User: The target is a DUF5615 domain-containing protein from Halobacteria: MSKLLLDEHVSRICEHVLRDRGFDVSQAKDRFGEYTTDEELLQWCDRNDVVLVSNNARDFELLHRKTDHAGLLIYYDQSLPDDDPEGFARTVEEVFEQYGAEELRDEYVEIDTWYEWLQD
The starting nanobody, numbered sequentially along its chain, is: EVQLLESGGGEVQPGGSLRLSCAASGFSISRRPMSWYRQAPGKQREWVSTIAFDGSTKYAESVKGRFTISRDNAKNTLYLQMSSLRAEDTAVYYCATSKVLTTSGDPGRLDYWGQGTLVTVKP

Structure prediction before any mutation:
């Protein structure tokens, strides 16, 4: 079962849909205190083989280039999980079908482009 | 450590052919967008071709029908087969890629570049 940590305001509906698709989903705010840094989150994800899902492209692009991790799924359109939670979740599932958890280690995925590709 | 190393450049007559190679190490080229760029003396670097994550290809209009991009996943090597070469194809050719996995066939931010290989098409 592939593990996901949601770092941003990902829709509760989207969290539910991801679980229904077989992911082990946690929210960062449920597991960590409000003072936990993005680097600490990513390091925890690395140690626990958890893929991080976030809208915070700026901070995670920088960390991606200097820190090992289990995989980063980054979306740029902040509205995407709210506007189309089923499509967002299907996109995450497709990324795992294409690469698998092992190949996603240390990779940064642009979710929006995968989403658009699936619509075609 | 991520490295890209181009080879196969040289001098060729107009109408001739060359195959460029780009050996990648430190990462897999499989299912990752890979691009060729070129830069003629005194000119800006220009996009030549991209092979997308799914193997689909795109070409600059100036090379379409004459150049073919391909890759050999087992050798972790990108290729550019050039034919019907013209004087305007004279340039240093670079392969490039990003640290980002994307379905876009458009080159985005390119983080890794090779050293380049020179192609000279004699007048």
């Amino acid at each position: 079962m592939s593990k996901l940590l949601l770092d941003e305001h990902v829709s509760r509906i989207c969290e539910h849909v991801l679980r229904d698709r077989g992911f082990d989903v946690s929210q960062a705010k449920d597991r960590f205190g409000e003072y936990t840094t993005d680097e600490e989150l990513l390091q925890w994800c690395d140690r626990n083989d958890v893929v991080l899902v976030s809208n915070n492209a700026r901070d995670f692009e920088l960390l991606h280039r200097k820190t090992d991790h289990a995989g980063l799924l980054i979306y740029y359109d902040q509205s995407l999980p709210d506007d189309d939670p089923e499509g967002f979740a299907r996109t995450v599932e497709e990324v795992f079908e294409q690469y698998g958890a092992e190949e996603l280690r240390d990779e940064y995925v642009e979710i929006d482009t995968w989403y658009e590709w699936l619509q075609d | 450590e991520v490295q890209l190393l181009e080879s196969g450049g040289g001098e060729v007559q107009p109408g001739g052919s060359l195959r460029l190679s780009c050996a990648a190490s430190g990462f897999s080229i499989s299912r990752r967008p890979m691009s060729w760029y070129r830069q003629a003396p005194g000119k800006q670097r220009e996009w030549v071709s991209t092979i997308a994550f799914d193997g689909s290809t795109k070409y600059a209009e100036s090379v379409k029908g004459r150049f073919t991009i391909s890759r050999d996943n087992a050798k972790n090597t990108l290729y550019l087969q050039m034919s019907s070469l013209r004087a305007e194809d004279t340039a240093v050719y670079y392969c490039a890629t990003s640290k980002v996995l994307t379905t876009s066939g458009d080159p985005g931010r390119l983080d890794y570049w090779g050293q380049g290989t020179l192609v000279t098409v004699k007048p």

Model: All structures and outcomes here come from computational predictions, not measurements.

User: After V100Y, does the nanobody bind the target more or less avidly?

Model: More avidly, the prediction suggests. In the binder's CDR3, V100 rests against target Y108 and E110. Tyrosine keeps both and also reaches target E61 and H64, probably because its long ring spans surface that valine cannot. Elsewhere, binder A52 and K58 gain contact with target W117. This variant becomes the incumbent, the design on which the next swap is made.

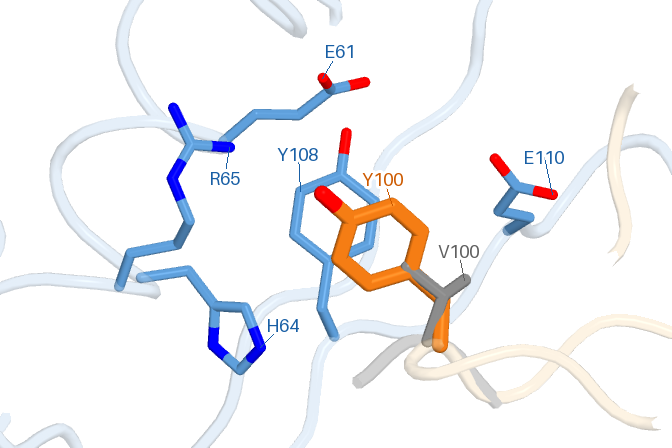
V100Y, with the old side chain gray, the new one orange, and target E61, H64, R65, Y108 and E110 blue. Dashes in these pictures mark polar contacts in a single prediction; the text goes by what most predictions agree on, which may be fewer bonds.

User: Does F53I impair binding?

Model: No, it improves predicted binding. In CDR2, F53 touches target Q98, Y99 and W114, while isoleucine keeps only Q98 and Y99. Binder D54 gains a hydrogen bond to target Q98, although binder R31 loses its links to Q98 and Y99. A smaller side chain may let the loop settle better against this helix. The swap is carried forward.

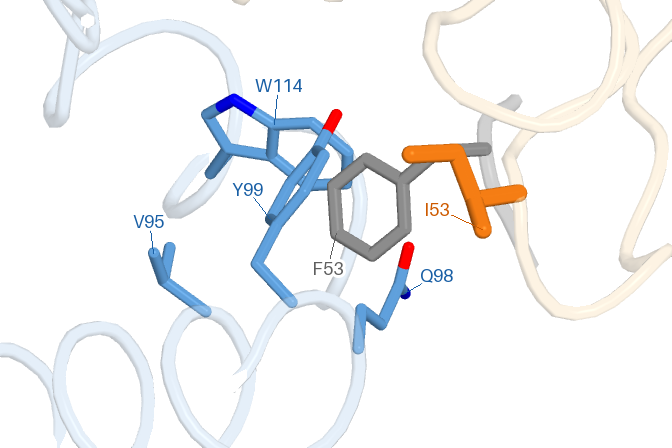
F53I beside target V95, Q98, Y99 and W114.

User: How would K58Y change the interaction?

Model: It is predicted to weaken it greatly. K58, in the binder's CDR2, lies against target W117 and hydrogen-bonds to its backbone. The tyrosine variant cannot be placed reliably on the target, so its contacts are unknown. A large, rigid ring may not fit where the flexible lysine does. The incumbent stays.

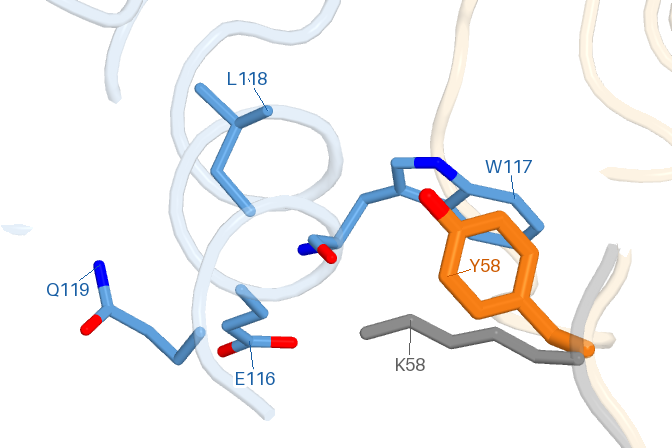
K58Y laid onto the incumbent's pose, near target E116, W117, L118 and Q119.

User: What is the expected affinity change for P33N?

Model: A large predicted decrease. P33 in CDR1 sits against target W114, and with asparagine no dependable binding arrangement emerges. Proline offers tryptophan a nonpolar surface and also restrains its own loop, so a polar, more flexible replacement plausibly sacrifices both benefits. P33 is retained.

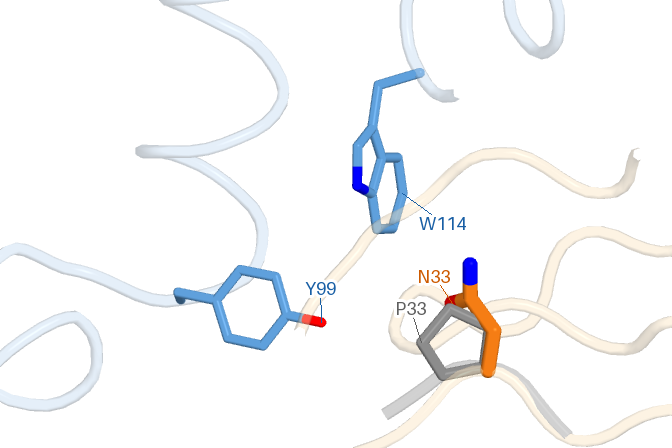
P33N superimposed on the incumbent's pose, with target Y99 and W114.

User: Does I53P give better affinity than the incumbent has?

Model: Yes, better predicted affinity. Isoleucine touches target Q98 and Y99, whereas proline meets the aromatic pair Y99 and W114. Backbone hydrogen bonds also appear between binder R31 and target Y99, and between binder D54 and target Q98. The compact ring may suit those aromatic faces while holding CDR2 in a useful shape. P53 joins the incumbent.

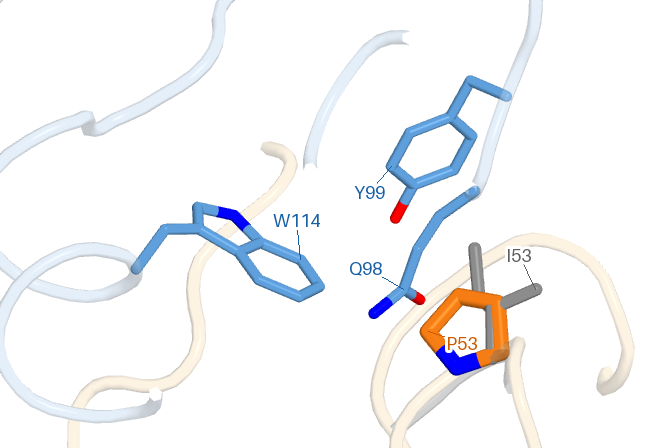
I53P beside target Q98, Y99 and W114.

User: Is the R31Y variant predicted to bind more strongly?

Model: No, it is predicted to bind far more weakly. R31 in CDR1 contacts target E103 and shares a backbone hydrogen bond with target Y99. With tyrosine, the binder's placement becomes uncertain. A long, positive side chain probably suits the neighboring glutamate better than a neutral ring does. The swap is dropped.

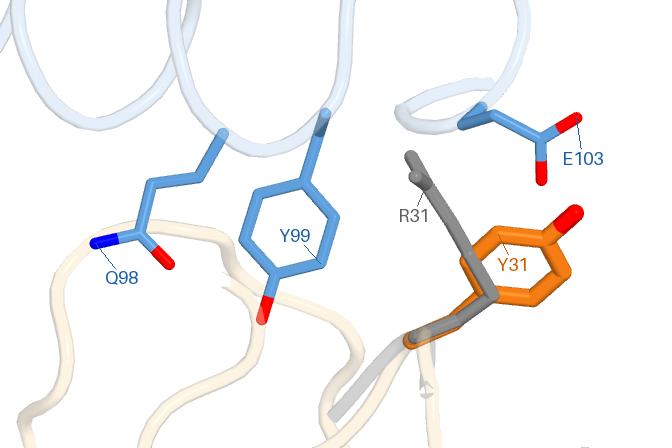
R31Y laid onto the incumbent's pose, near target Q98, Y99 and E103.

User: This round pairs Y100G with T103L. Is binding more or less avid?

Model: Much less avid, as modelled. Both swaps lie in CDR3. Y100 contacts target H64, Y108 and E110, but glycine only grazes Y108. Leucine at 103 stays against target T113, W114 and W117 and keeps a backbone hydrogen bond to T113, but lacks threonine's side-chain hydrogen bonds. Binder P33 and A52 also lose touch with target W114. Removing the tyrosine ring could be costly, though this round alone cannot separate the swaps. Neither is kept.

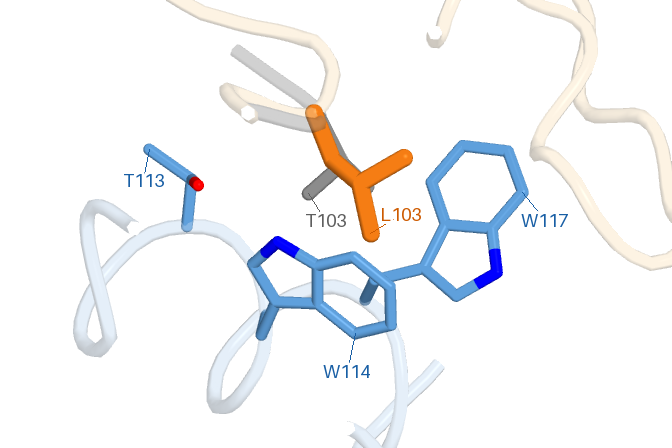
T103L beside target T113, W114 and W117.

User: Does L101F impair binding?

Model: Yes, predicted binding is severely impaired. L101 in CDR3 nestles among target Y99, E107 and V109, while its backbone pairs with the target strand at Y108 and E110. The phenylalanine variant has no trustworthy bound structure. Its wider ring may crowd the site and disturb that pairing, so leucine stays.

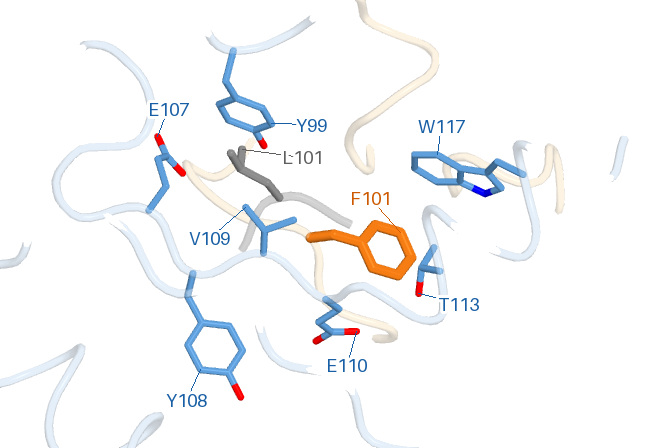
L101F among target Y99, E107, Y108, V109, E110, T113 and W117.

User: How would L101W change the interaction?

Model: It would weaken it sharply, according to the prediction. Leucine's fit along the target strand again gives way to an unresolved placement. Both aromatics are hydrophobic and both fare badly, which suggests that this site selects for size and shape as well as nonpolar character. The incumbent is unchanged.

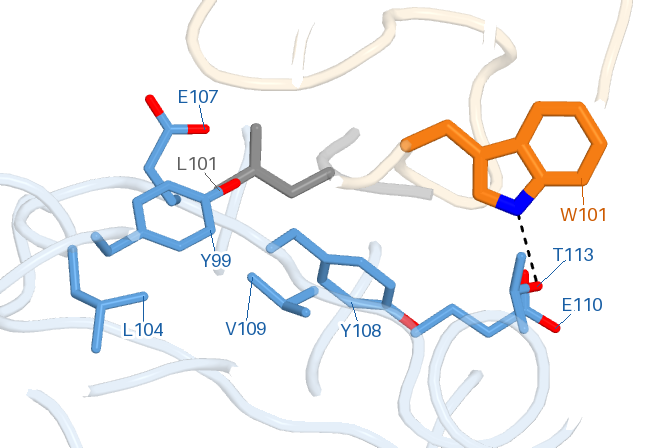
L101W among target Y99, L104, E107, Y108, V109, E110 and T113.

User: What affinity change is expected for Y100E?

Model: A large computed decrease. Tyrosine lies against target H64, Y108 and E110, while glutamate finds no lasting partner. The binder shifts, and its D54 loses a hydrogen bond to target Q98. The likely problem is the loss of a broad ring, compounded by a negative charge near target E110. Y100 stays.

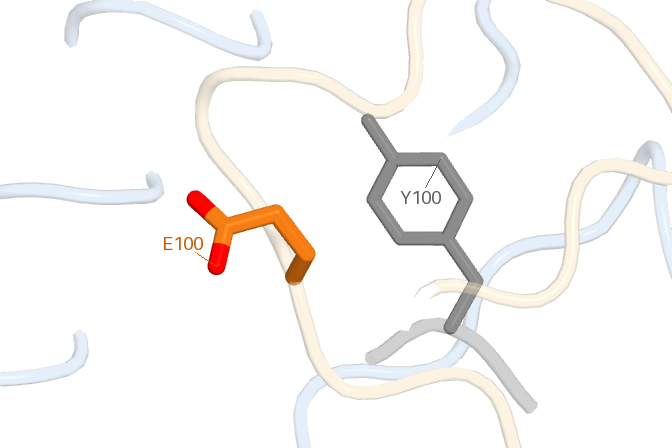
Y100E, with the old binder laid onto the new pose and no target residue close enough to draw.

User: Does P33K give better affinity than the incumbent has?

Model: No, far poorer predicted affinity. The proline that rests on target W114 is gone, and no convincing complex is predicted. As with asparagine, a flexible side chain with a polar end seems a poor substitute for a small, rigid, nonpolar ring. The swap is set aside.

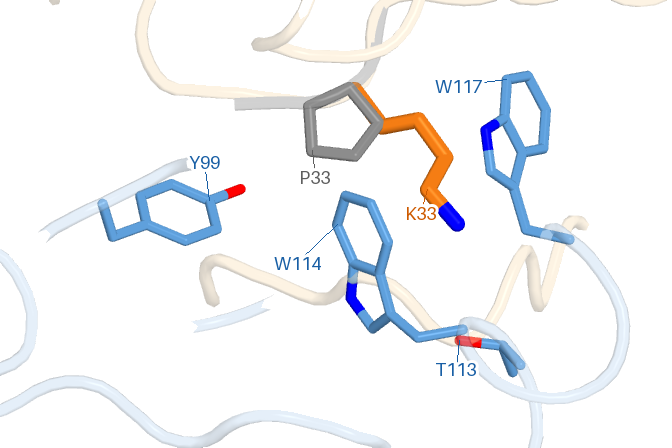
P33K superimposed on the incumbent's pose, with target Y99, T113, W114 and W117.

User: Is a variant with both A52V and K58Y predicted to bind more strongly?

Model: No, its modelled binding is much weaker. In CDR2, A52 touches target W114 and W117, and K58 also engages W117. The variant's position is too uncertain to assign new contacts. Valine might crowd the tryptophans, but K58Y alone fares badly on an earlier incumbent, so A52V cannot be judged separately. Both are dropped.

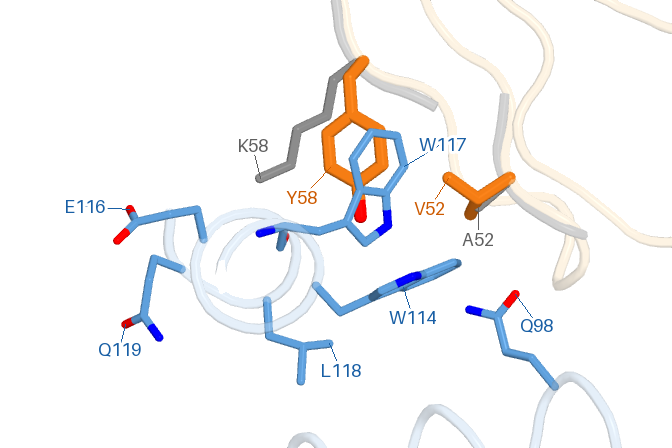
A52V and K58Y laid onto the incumbent's pose, near target Q98, W114, E116, W117, L118 and Q119.

User: After T102S and G105R together, is binding more or less avid?

Model: More avid, by the prediction. In CDR3, serine at 102 preserves threonine's hydrogen bonds to target E110 and T113. G105 has no consistent contact, whereas arginine reaches target D120 and forms a salt bridge. That charge pair is a plausible source of the gain, though neither swap is tested alone. The gain comes despite some losses, including the salt bridge from binder R32 to target E107. Both swaps enter the incumbent.

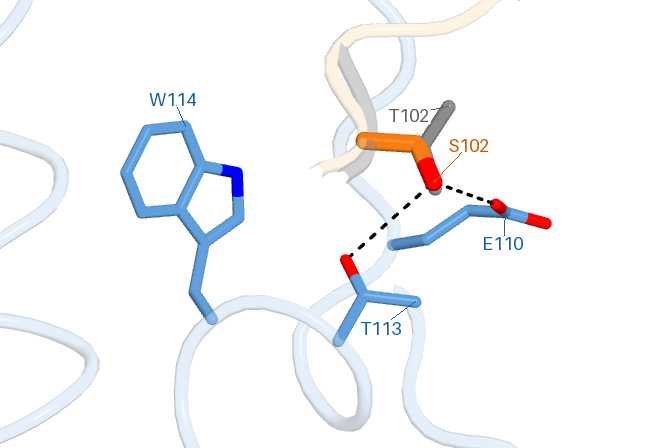
T102S beside target E110, T113 and W114.

User: Does S102L impair binding?

Model: Yes, predicted binding is impaired. Leucine touches target E110 and T113 but has no hydroxyl to hydrogen-bond with them, as serine and threonine do. Binder Y100 also trades contact with target E110 for H64. This polar spot appears to prefer a small hydrogen-bonding group to extra nonpolar bulk, and S102 stays.

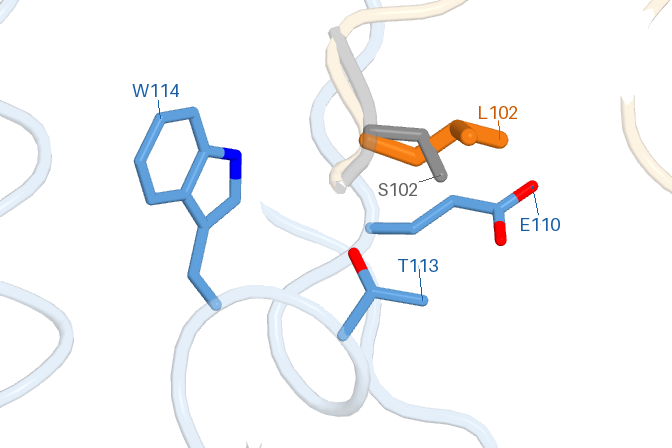
S102L beside target E110, T113 and W114.

User: How would K58H with R109K change the interaction?

Model: It likely wouldn't change it, as computed. Histidine in CDR2 still lies against target W117 and D120, without lysine's hydrogen bonds to their backbones. In CDR3, R109 forms a salt bridge with target E110, while lysine makes no persistent contact. Those bonds may contribute little, or the swaps may offset each other. Tolerance of histidine hints that tyrosine's trouble at 58 is its size rather than the missing charge. The incumbent stays.

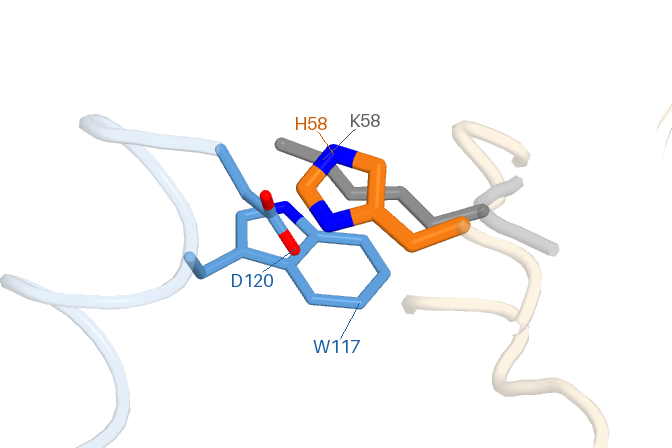
K58H beside target W117 and D120.

User: What is the expected affinity change for T103L alone?

Model: None to speak of in the prediction. Leucine gives up threonine's side-chain hydrogen bonds to target T113, but keeps the backbone bond and the contacts with target T113, W114 and W117. Binder R32 regains its salt bridge to target E107, while binder P33 and A52 lose contact with target W114. This points to Y100G as the main cost in the earlier pair, although the background differs. T103 is retained.

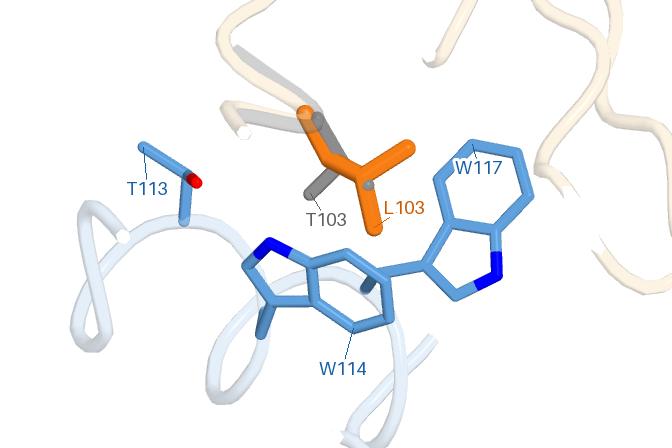
T103L beside target T113, W114 and W117.

User: Which design ranks highest overall?

Model: The incumbent with F53P, V100Y, T102S and G105R, which is predicted to bind far better than the start and has a confidently modelled interface. Its sequence is: EVQLLESGGGEVQPGGSLRLSCAASGFSISRRPMSWYRQAPGKQREWVSTIAPDGSTKYAESVKGRFTISRDNAKNTLYLQMSSLRAEDTAVYYCATSKYLSTSRDPGRLDYWGQGTLVTVKP

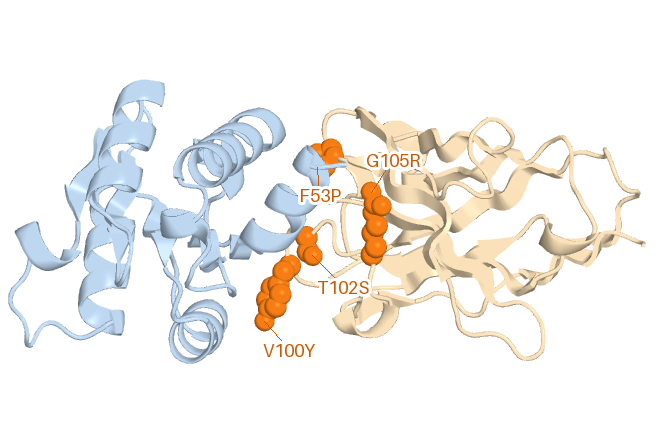
The whole final complex, with the target pale blue, the binder pale orange and the side chains that differ from the start as orange spheres.

User: What does this target want from a binder?

Model: The predictions favor a CDR3 that pairs with the target strand at Y108 and E110. On the binder, that means a broad tyrosine ring at 100, leucine at 101, and a small hydroxyl side chain at 102 for target E110 and T113. Position 103 accepts threonine or leucine, and arginine at 105 may help by reaching target D120.

Against target Y99, W114 and W117, they favor compact nonpolar residues, especially the binder's prolines at 33 and 53. Arginine at 31 suits target E103, and either lysine or, apparently, histidine serves at 58.

They disfavor large aromatics at binder positions 31, 58 and 101, polar replacements at 33, leucine at 102, and glutamate or probably glycine at 100.